The surface covered by this binder, on the delta subunit of bovine mitochondrial ATP synthase, was a β-sheet face of mixed hydrophobic and polar side chains, bordered by loops and an acidic helix. The 87-residue minibinder lay across the sheet mainly through its third and fourth helices.

Target sequence: AEAAAAQAPAAGPGQMSFTFASPTQVFFNSANVRQVDVPTQTGAFGILAAHVPTLQVLRPGLVVVHAEDGTTSKYFVSSGSVTVNADSSVQLLAEEAVTLDMLDLGAAKANLEKAQSELLGAADEATRAEIQIRIEANEALVKALE

Starting binder: SITRLVEKLRKYVEGNGPYKMAKKAIRVMKKVARKYLPGNPPIKDIVLEQLGKFDPNSLDQVFTLARLLGRFAGEDALEEVVKEVRN

In silico complex, binder last:
């Protein structure tokens, strides 16, 4: 992977140069991929080569990376943004991201129940908003792991 | 916290001509990204590319990018953004 990051040229027809990072980890660095599915407001959105240039805001959910050999890699992201550039490069930055195999459904359910309970006792508007964000993220995580 | 700083930025931008202030916020975020983010790995270049593609009519994009800048560059960087946008 480190050697692949030594700058493959622009992606060929039908593929993209994909970079995906969080503040703590680089998951892909200029890797050639066929498709990336990202979680948007309206659901999963598939990014293919030759997509028009765009920036999309991500909602909590799954990022699915489809490699040229047909294998897929799945990551849960809490939020982020993805850009598609005219040269078929795609950059995804996530606020938090982990591979699904590092996650625990039981812990996600417990965190959801805890946040729901905390909401019942919160009166401050800012505190309630922050708890609602946590509820939405953990709901998405439970859904992804079930 | 990153969330508190983003909310300070949101209140100012929305209260002072959102289109104009969103463009100013993006310009300031580019300056701060160049100052605080490393060139290796190339996170700085990616953040600058994303900031260059924002839609000034989408405040959700602006504030998502601000949150990401704070997470990747740290609270001090985002605090500088808030101060400079308000200046």
């Amino acid at each position: 992977a480190e050697a692949a990051a030594a700058q493959a040229p622009a992606a060929g027809p039908g593929q993209m140069s994909f970079t995906f990072a969080s503040p703590t980890q680089v998951f892909f660095n200029s890797a050639n991929v066929r498709q990336v599915d990202v979680p948007t407001q309206t659901g999963a959105f598939g990014i293919l080569a030759a997509h028009v240039p765009t920036l999309q805001v991500l909602r909590p959910g799954l990022v699915v990376v489809h490699a040229e050999d047909g294998t897929t890699s799945k990551y849960f992201v809490s939020s982020g943004s993805v850009t598609v550039n005219a040269d078929s490069s795609v950059q995804l930055l996530a606020e938090e991201a982990v591979t699904l195999d590092m996650l625990d459904l039981g812990a996600a359910k417990a965190n959801l129940e805890k946040a729901q309970s905390e909401l019942l006792g919160a009166a401050d508007e800012a505190t309630r908003a922050e708890i609602q964000i946590r509820i939405e993220a953990n709901e998405a995580l439970v859904k992804a792991l079930e | 916290s990153i969330t508190r700083l983003v909310e300070k930025l949101r209140k100012y931008v929305e209260g002072n001509g959102p289109y104009k202030m969103a463009k100013k916020a993006i310009r300031v975020m580019k300056k701060v990204a160049r100052k605080y983010l490393p060139g290796n790995p190339p996170i700085k270049d990616i953040v600058l590319e994303q900031l260059g593609k924002f839609d000034p009519n989408s405040l959700d994009q602006v504030f998502t990018l601000a949150r990401l800048l704070g997470r990747f560059a740290g609270e001090d960087a985002l605090e500088e953004v808030v101060k400079e946008v308000r200046n």

All structures and binding outcomes here were predicted by computation; none was measured. Residues belong to the binder unless marked as the target's.

## Mutant 1

Lys53→Ser + Asp60→Met + Arg67→Tyr altered both helices. Lys53 had rested on target Leu55 and Thr83, Asp60 had grazed target Val57, and Arg67 had formed a salt bridge with target Glu95. The mutant ranked far worse than the start, which remained the incumbent.

Ser53 scarcely reached the sheet, Met60 met target Val57, and Tyr67 hydrogen-bonded to target Glu95. Lost packing at 53 or lost charge at 67 could have been responsible.

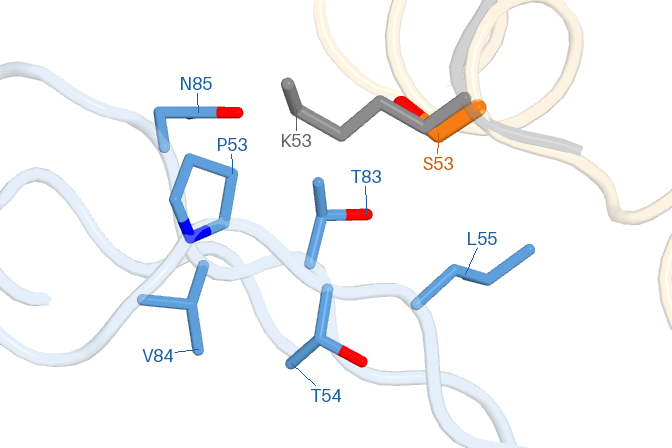
Lys53→Ser, old side chain gray and new orange, with target residues including Leu55 and Thr83 in blue. Each close-up shows one of several predicted models, with close polar atoms joined by dashes; the discussion ignores those that don't recur across predictions.

## Mutant 2

Leu68→Gln replaced a helix 4 side chain nestled among target Gly80, Ser81, Leu93, Ala94 and Glu95. The modelled interaction became much weaker.

Gln68 hydrogen-bonded to target Ser81 but kept only the packing against target Leu93, and Gln50 lost its bonds to the target backbone. A polar amide probably suited this enclosed site poorly.

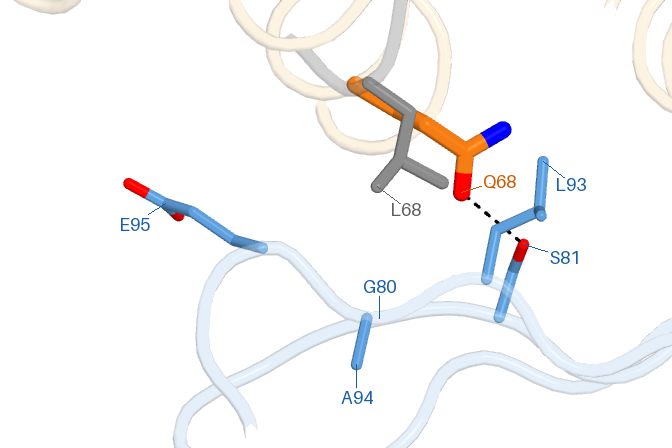
Leu68→Gln among target Gly80, Ser81, Leu93, Ala94 and Glu95.

## Mutant 3

Lys53→Met changed only the helix 3 residue lying over target Leu55 and Thr83. It was a better predicted binder and became the incumbent.

Methionine kept both contacts and added target Pro53 and Thr54. This patch apparently preferred a side chain with lysine's reach but without its charge.

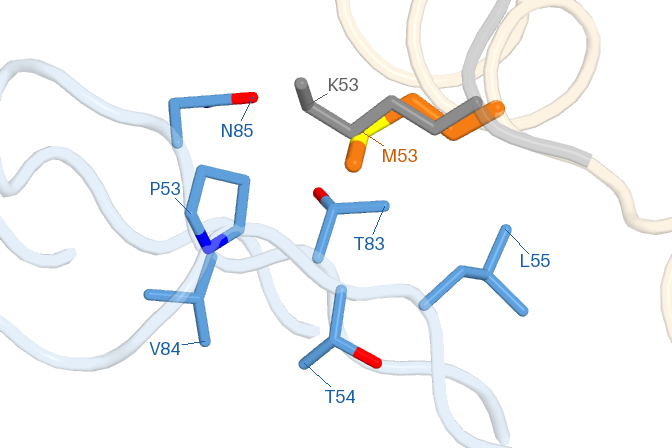
Lys53→Met beside target Pro53, Thr54, Leu55 and Thr83.

## Mutant 4

Pro42→Leu + Arg71→Lys changed a loop proline that brushed target Asn29 and a helix 4 arginine paired with target Glu95. Predicted affinity was about the same, and neither mutation was kept.

Leu42 reached target Thr19 and Val26, while Lys71 preserved the salt bridge. Helix 1 lost its bridges to target Asp124 and Glu125, perhaps offsetting the added packing.

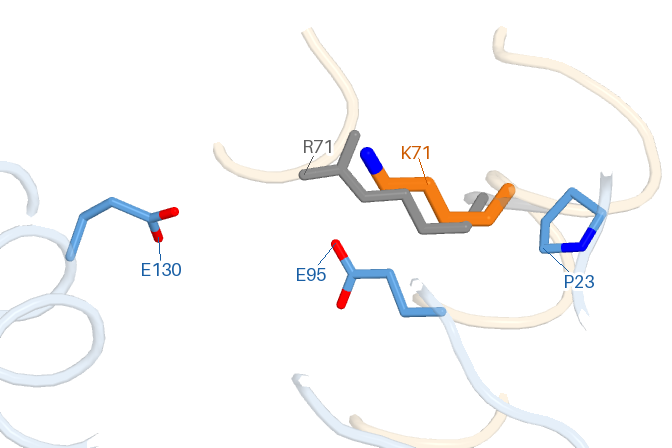
Arg71→Lys with target Pro23, Glu95 and Glu130.

## Mutant 5

Lys11→Arg exchanged the helix 1 partner of target Glu125 for another base. The ranking hardly moved, and the incumbent stayed.

Arg11 found no lasting contact, suggesting that the original salt bridge contributed little.

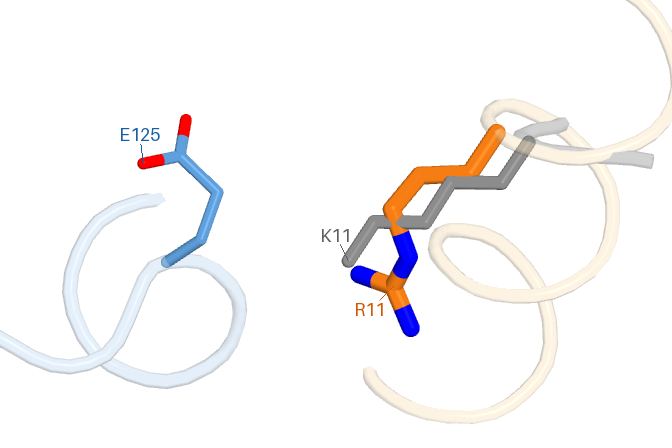
Lys11→Arg near target Glu125.

## Mutant 6

Glu7→Ile + Val47→Met + Arg71→Lys spanned three helices. Glu7 had sat near the like-charged target Glu125, Val47 had skimmed target Leu93, and Arg71 had paired with target Glu95. The combination was expected to enhance affinity, and all three were carried forward.

Ile7 settled against target Glu125 and Ala126, while Met47 and Lys71 behaved like their predecessors. Trading repulsion for packing at 7 was the likeliest explanation, although that mutation was never tested alone.

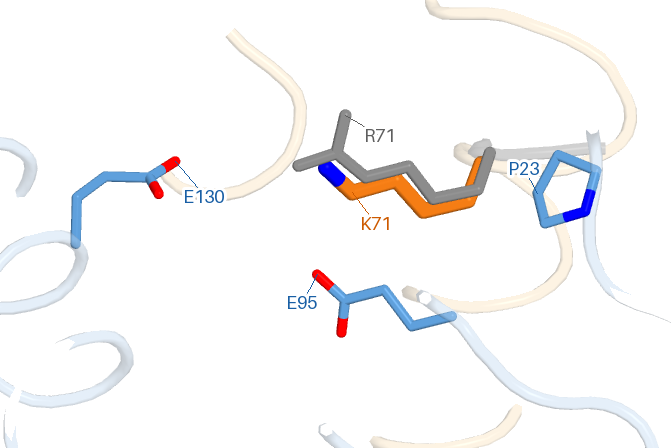
Arg71→Lys alongside target Pro23, Glu95 and Glu130.

## Mutant 7

Lys11→Asn + Glu49→His + Gln61→Phe replaced three polar contacts. Lys11 had bridged to target Glu125, Glu49 had hydrogen-bonded to target Asn85, and Gln61 had bonded to the backbone of target Leu55. The modelled interaction was essentially unchanged, and the set was dropped.

Asn11 disengaged, His49 retained the bond, and Phe61 covered target Leu55, Gln56 and Val57. New aromatic packing may have balanced the lost polar contacts.

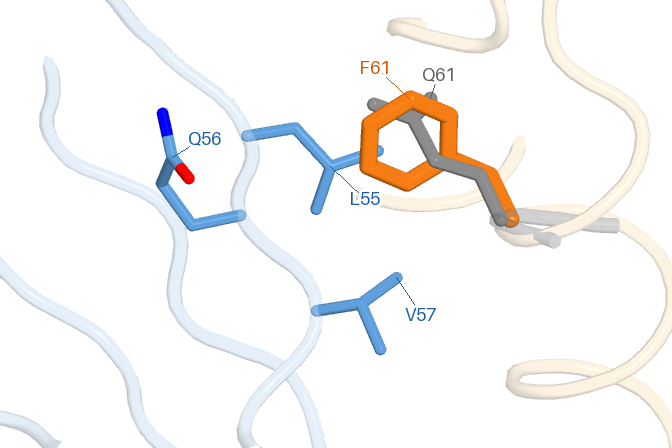
Gln61→Phe beside target Leu55, Gln56 and Val57.

## Mutant 8

Lys71→Arg restored the original residue where lysine had paired with target Glu95. It ranked level with the incumbent, so lysine stayed.

Arginine made the same salt bridge. Either base seemed adequate, which pointed to position 7 or 47 as the source of mutant 6's gain.

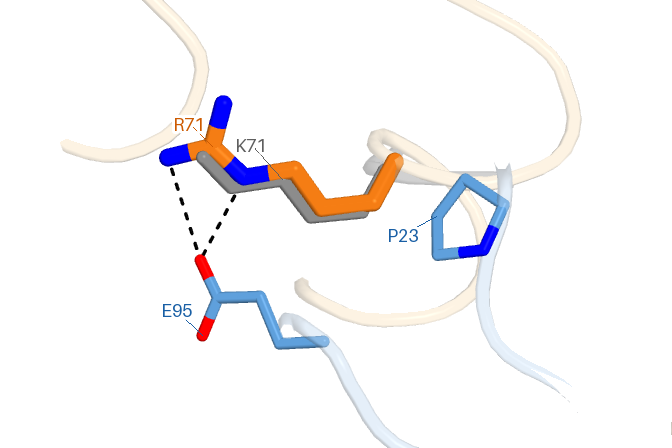
Lys71→Arg with target Pro23 and Glu95.

## Mutant 9

Met47→Phe + Arg67→Tyr replaced a methionine at the fringe of target Leu93 and an arginine bridging target Glu95 and Glu130. The result was a poorer predicted binder.

Phe47 made fuller contact with target Leu93, but Tyr67 offered a hydrogen bond to target Glu95 in place of the salt bridges. Both mutants containing Tyr67 fell behind, suggesting a preference for positive charge, though neither isolated it.

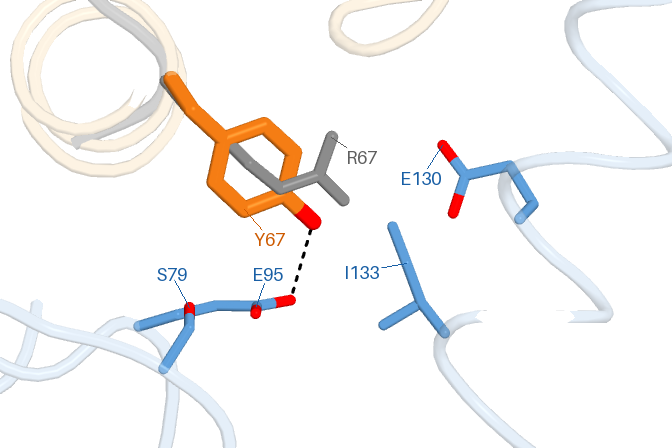
Arg67→Tyr among target Ser79, Glu95, Glu130 and Ile133.

## Mutant 10

Gly52→Asp + Lys71→Arg changed a helix 3 glycine with no stable target contact and, again, the lysine paired with target Glu95. Expected affinity held steady, leaving the incumbent in place.

Arg71 maintained the pairing, and Asp52 was probably tolerated because it stayed clear of the target.

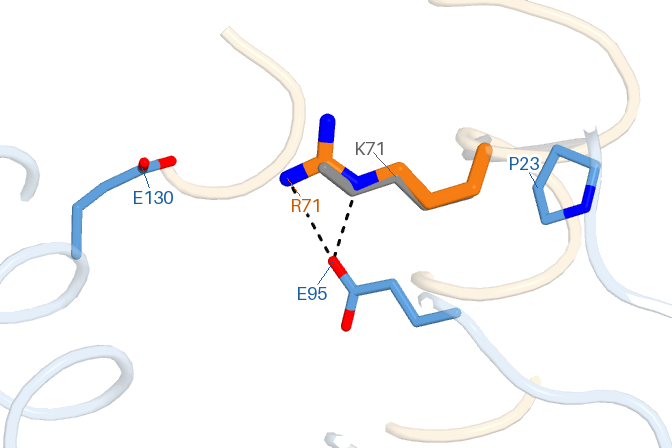
Lys71→Arg near target Pro23, Glu95 and Glu130.

## Mutant 11

Glu49→Asn + Asp60→Glu shortened the hydrogen-bond partner of target Asn85 and lengthened an acid that just reached target Val57. The pair ranked slightly better and became the incumbent.

Asn49 bonded to target Asn85 and Gln91, while Glu60 leaned on target Val57 and formed a salt bridge with target Arg59. Either adjustment in reach could have supplied the small gain.

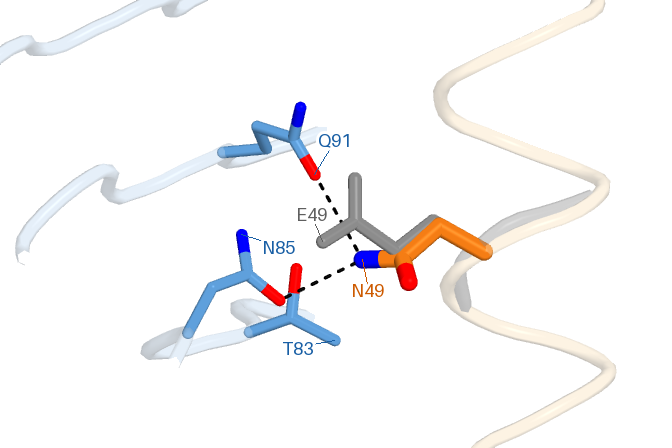
Glu49→Asn with target Thr83, Asn85 and Gln91.

## Mutant 12

Arg4→Lys + Phe54→Val altered a helix 1 arginine that bridged to target Asp124 and touched target Ala126, plus a loop residue grazing target Leu55. Predicted binding was similar, and neither was retained.

Lys4 lost the bridge, and Val54 remained marginal. Neither original side chain appeared essential.

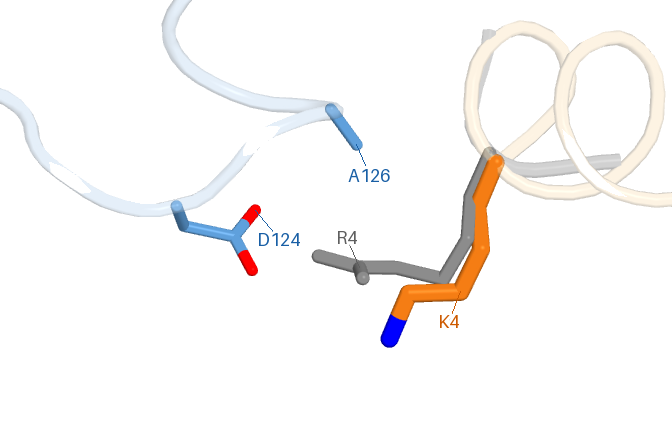
Arg4→Lys beside target Asp124 and Ala126.

## Mutant 13

Thr3→Ile + Ile46→Val changed a threonine hydrogen-bonded to target Glu130 and an isoleucine seated on target Thr19, Gln91 and Leu93. The mutant ranked about even and was set aside.

Ile3 lay against target Glu130 and Ile133, while the shorter Val46 lost target Thr19. The effects may have cancelled, or both been small.

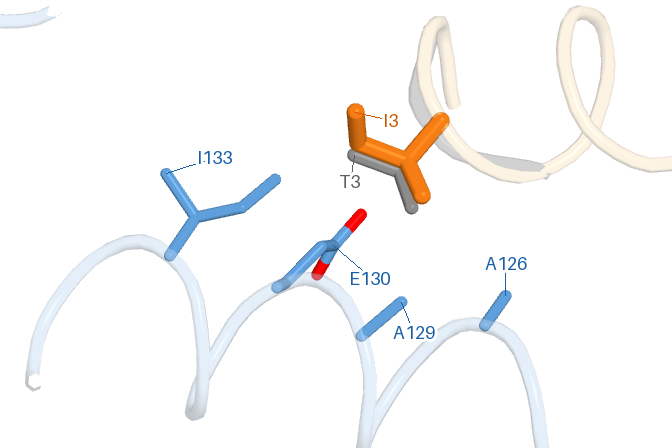
Thr3→Ile with target Ala126, Ala129, Glu130 and Ile133.

## Mutant 14

Asn49→Tyr + Phe54→Met replaced the partner of target Asn85 and Gln91 and the loop residue skirting target Leu55. Little changed in modelled affinity, so the incumbent stood.

Tyr49 kept the bond to target Asn85 and exchanged the other for contact with target Thr83; Met54 stayed peripheral. Position 49 seemed to accept varied hydrogen-bonding side chains.

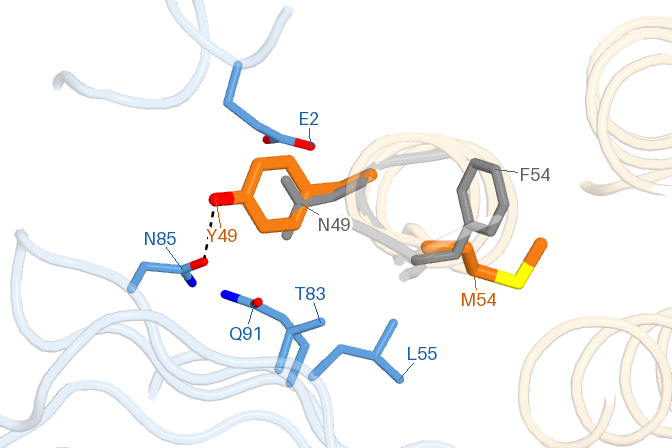
Asn49→Tyr + Phe54→Met with target Leu55, Thr83, Asn85 and Gln91.

## Mutant 15

Gln50→Phe + Lys71→His replaced a helix 3 glutamine hydrogen-bonded to the backbone of target Ser81 and Gln91 and to that serine's side chain, along with the lysine paired with target Glu95. These mutations were expected to reduce affinity.

Phe50 spread widely over the sheet but could not form those bonds, and His71 touched target Glu95 without a salt bridge. Broader packing apparently failed to repay the polar losses, though the blame could not be divided.

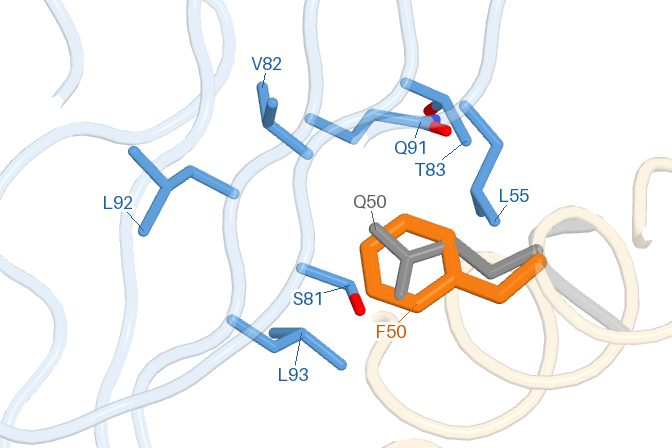
Gln50→Phe among target Leu55, Ser81, Thr83, Gln91 and Leu93.

## Mutant 16

Leu65→Met + Phe72→Tyr changed helix 4, where Leu65 had lightly touched target Leu55 and Ser81, and Phe72 had rested against target Ser22, Pro23 and Leu93. The modelled interaction weakened.

Met65 stayed marginal, while Tyr72 kept the ring contacts and bonded to the backbone of target Ala21 and Ala94. Accommodating the hydroxyl may have disturbed nearby packing, since Leu68 lost target Leu93, but Met65 could also have contributed.

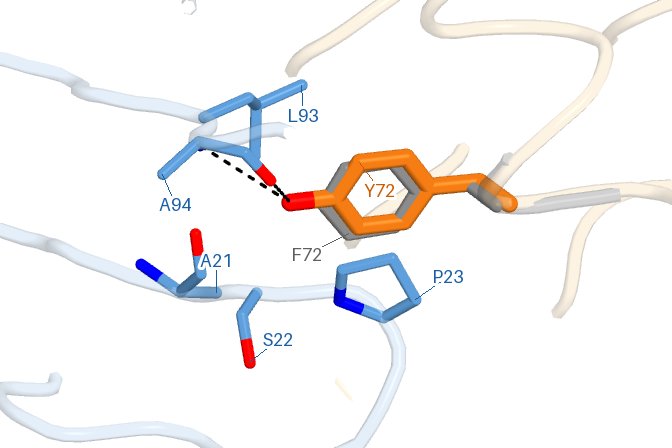
Phe72→Tyr with target Ala21, Ser22, Pro23, Leu93 and Ala94.

## Mutant 17

Arg4→Lys + Arg27→Lys changed the partner of target Asp124 and a helix 2 residue lacking persistent target contact. The ranking was much the same, and neither was adopted.

Lys27 stayed uninvolved and Lys4 again lost the salt bridge, further suggesting that it was dispensable.

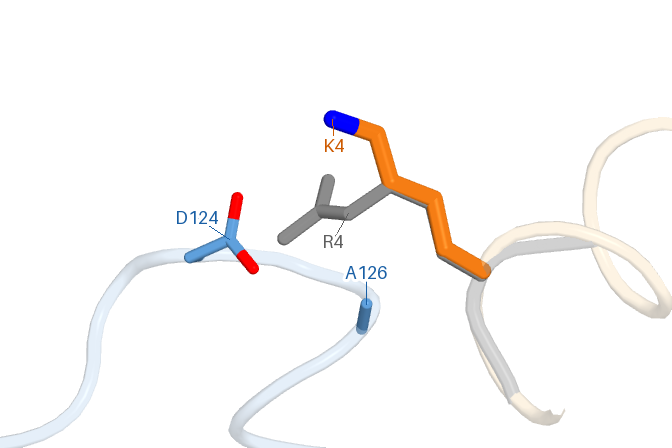
Arg4→Lys near target Asp124 and Ala126.

## The resulting design

Mutant 11 was the best overall and a far better predicted binder than the start, with a confidently modelled interface. It carried Glu7→Ile + Val47→Met + Glu49→Asn + Lys53→Met + Asp60→Glu + Arg71→Lys.

Final binder: SITRLVIKLRKYVEGNGPYKMAKKAIRVMKKVARKYLPGNPPIKDIMLNQLGMFDPNSLEQVFTLARLLGKFAGEDALEEVVKEVRN

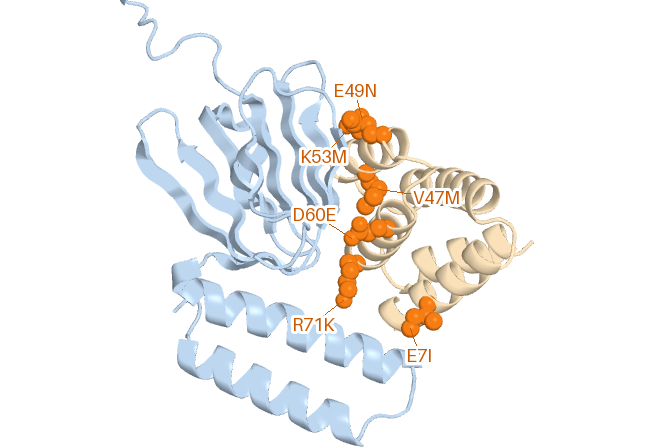
The final complex, target pale blue and binder pale orange, with side chains that differ from the start as orange spheres.

## What the target wanted

The predictions favored hydrophobic anchors on the sheet, most clearly Leu68 beside target Leu93 and Met53 over target Pro53 through Leu55, both supported by single mutations. Combined mutations suggested keeping Phe72 against target Pro23, Gln50 bonded to the target backbone, and positive charges at 67 and 71 facing target Glu95, with lysine and arginine equivalent at 71.

At the edges, the models leaned toward a nonpolar residue at 7 near target Glu125 and, slightly, toward Asn49 together with Glu60. Salt bridges from positions 4 and 11 appeared optional. The clearest change to avoid was a polar amide at 68. Serine at 53, tyrosine at 67 or 72, phenylalanine at 50 and histidine at 71 were also suspect, although each appeared only alongside other mutations.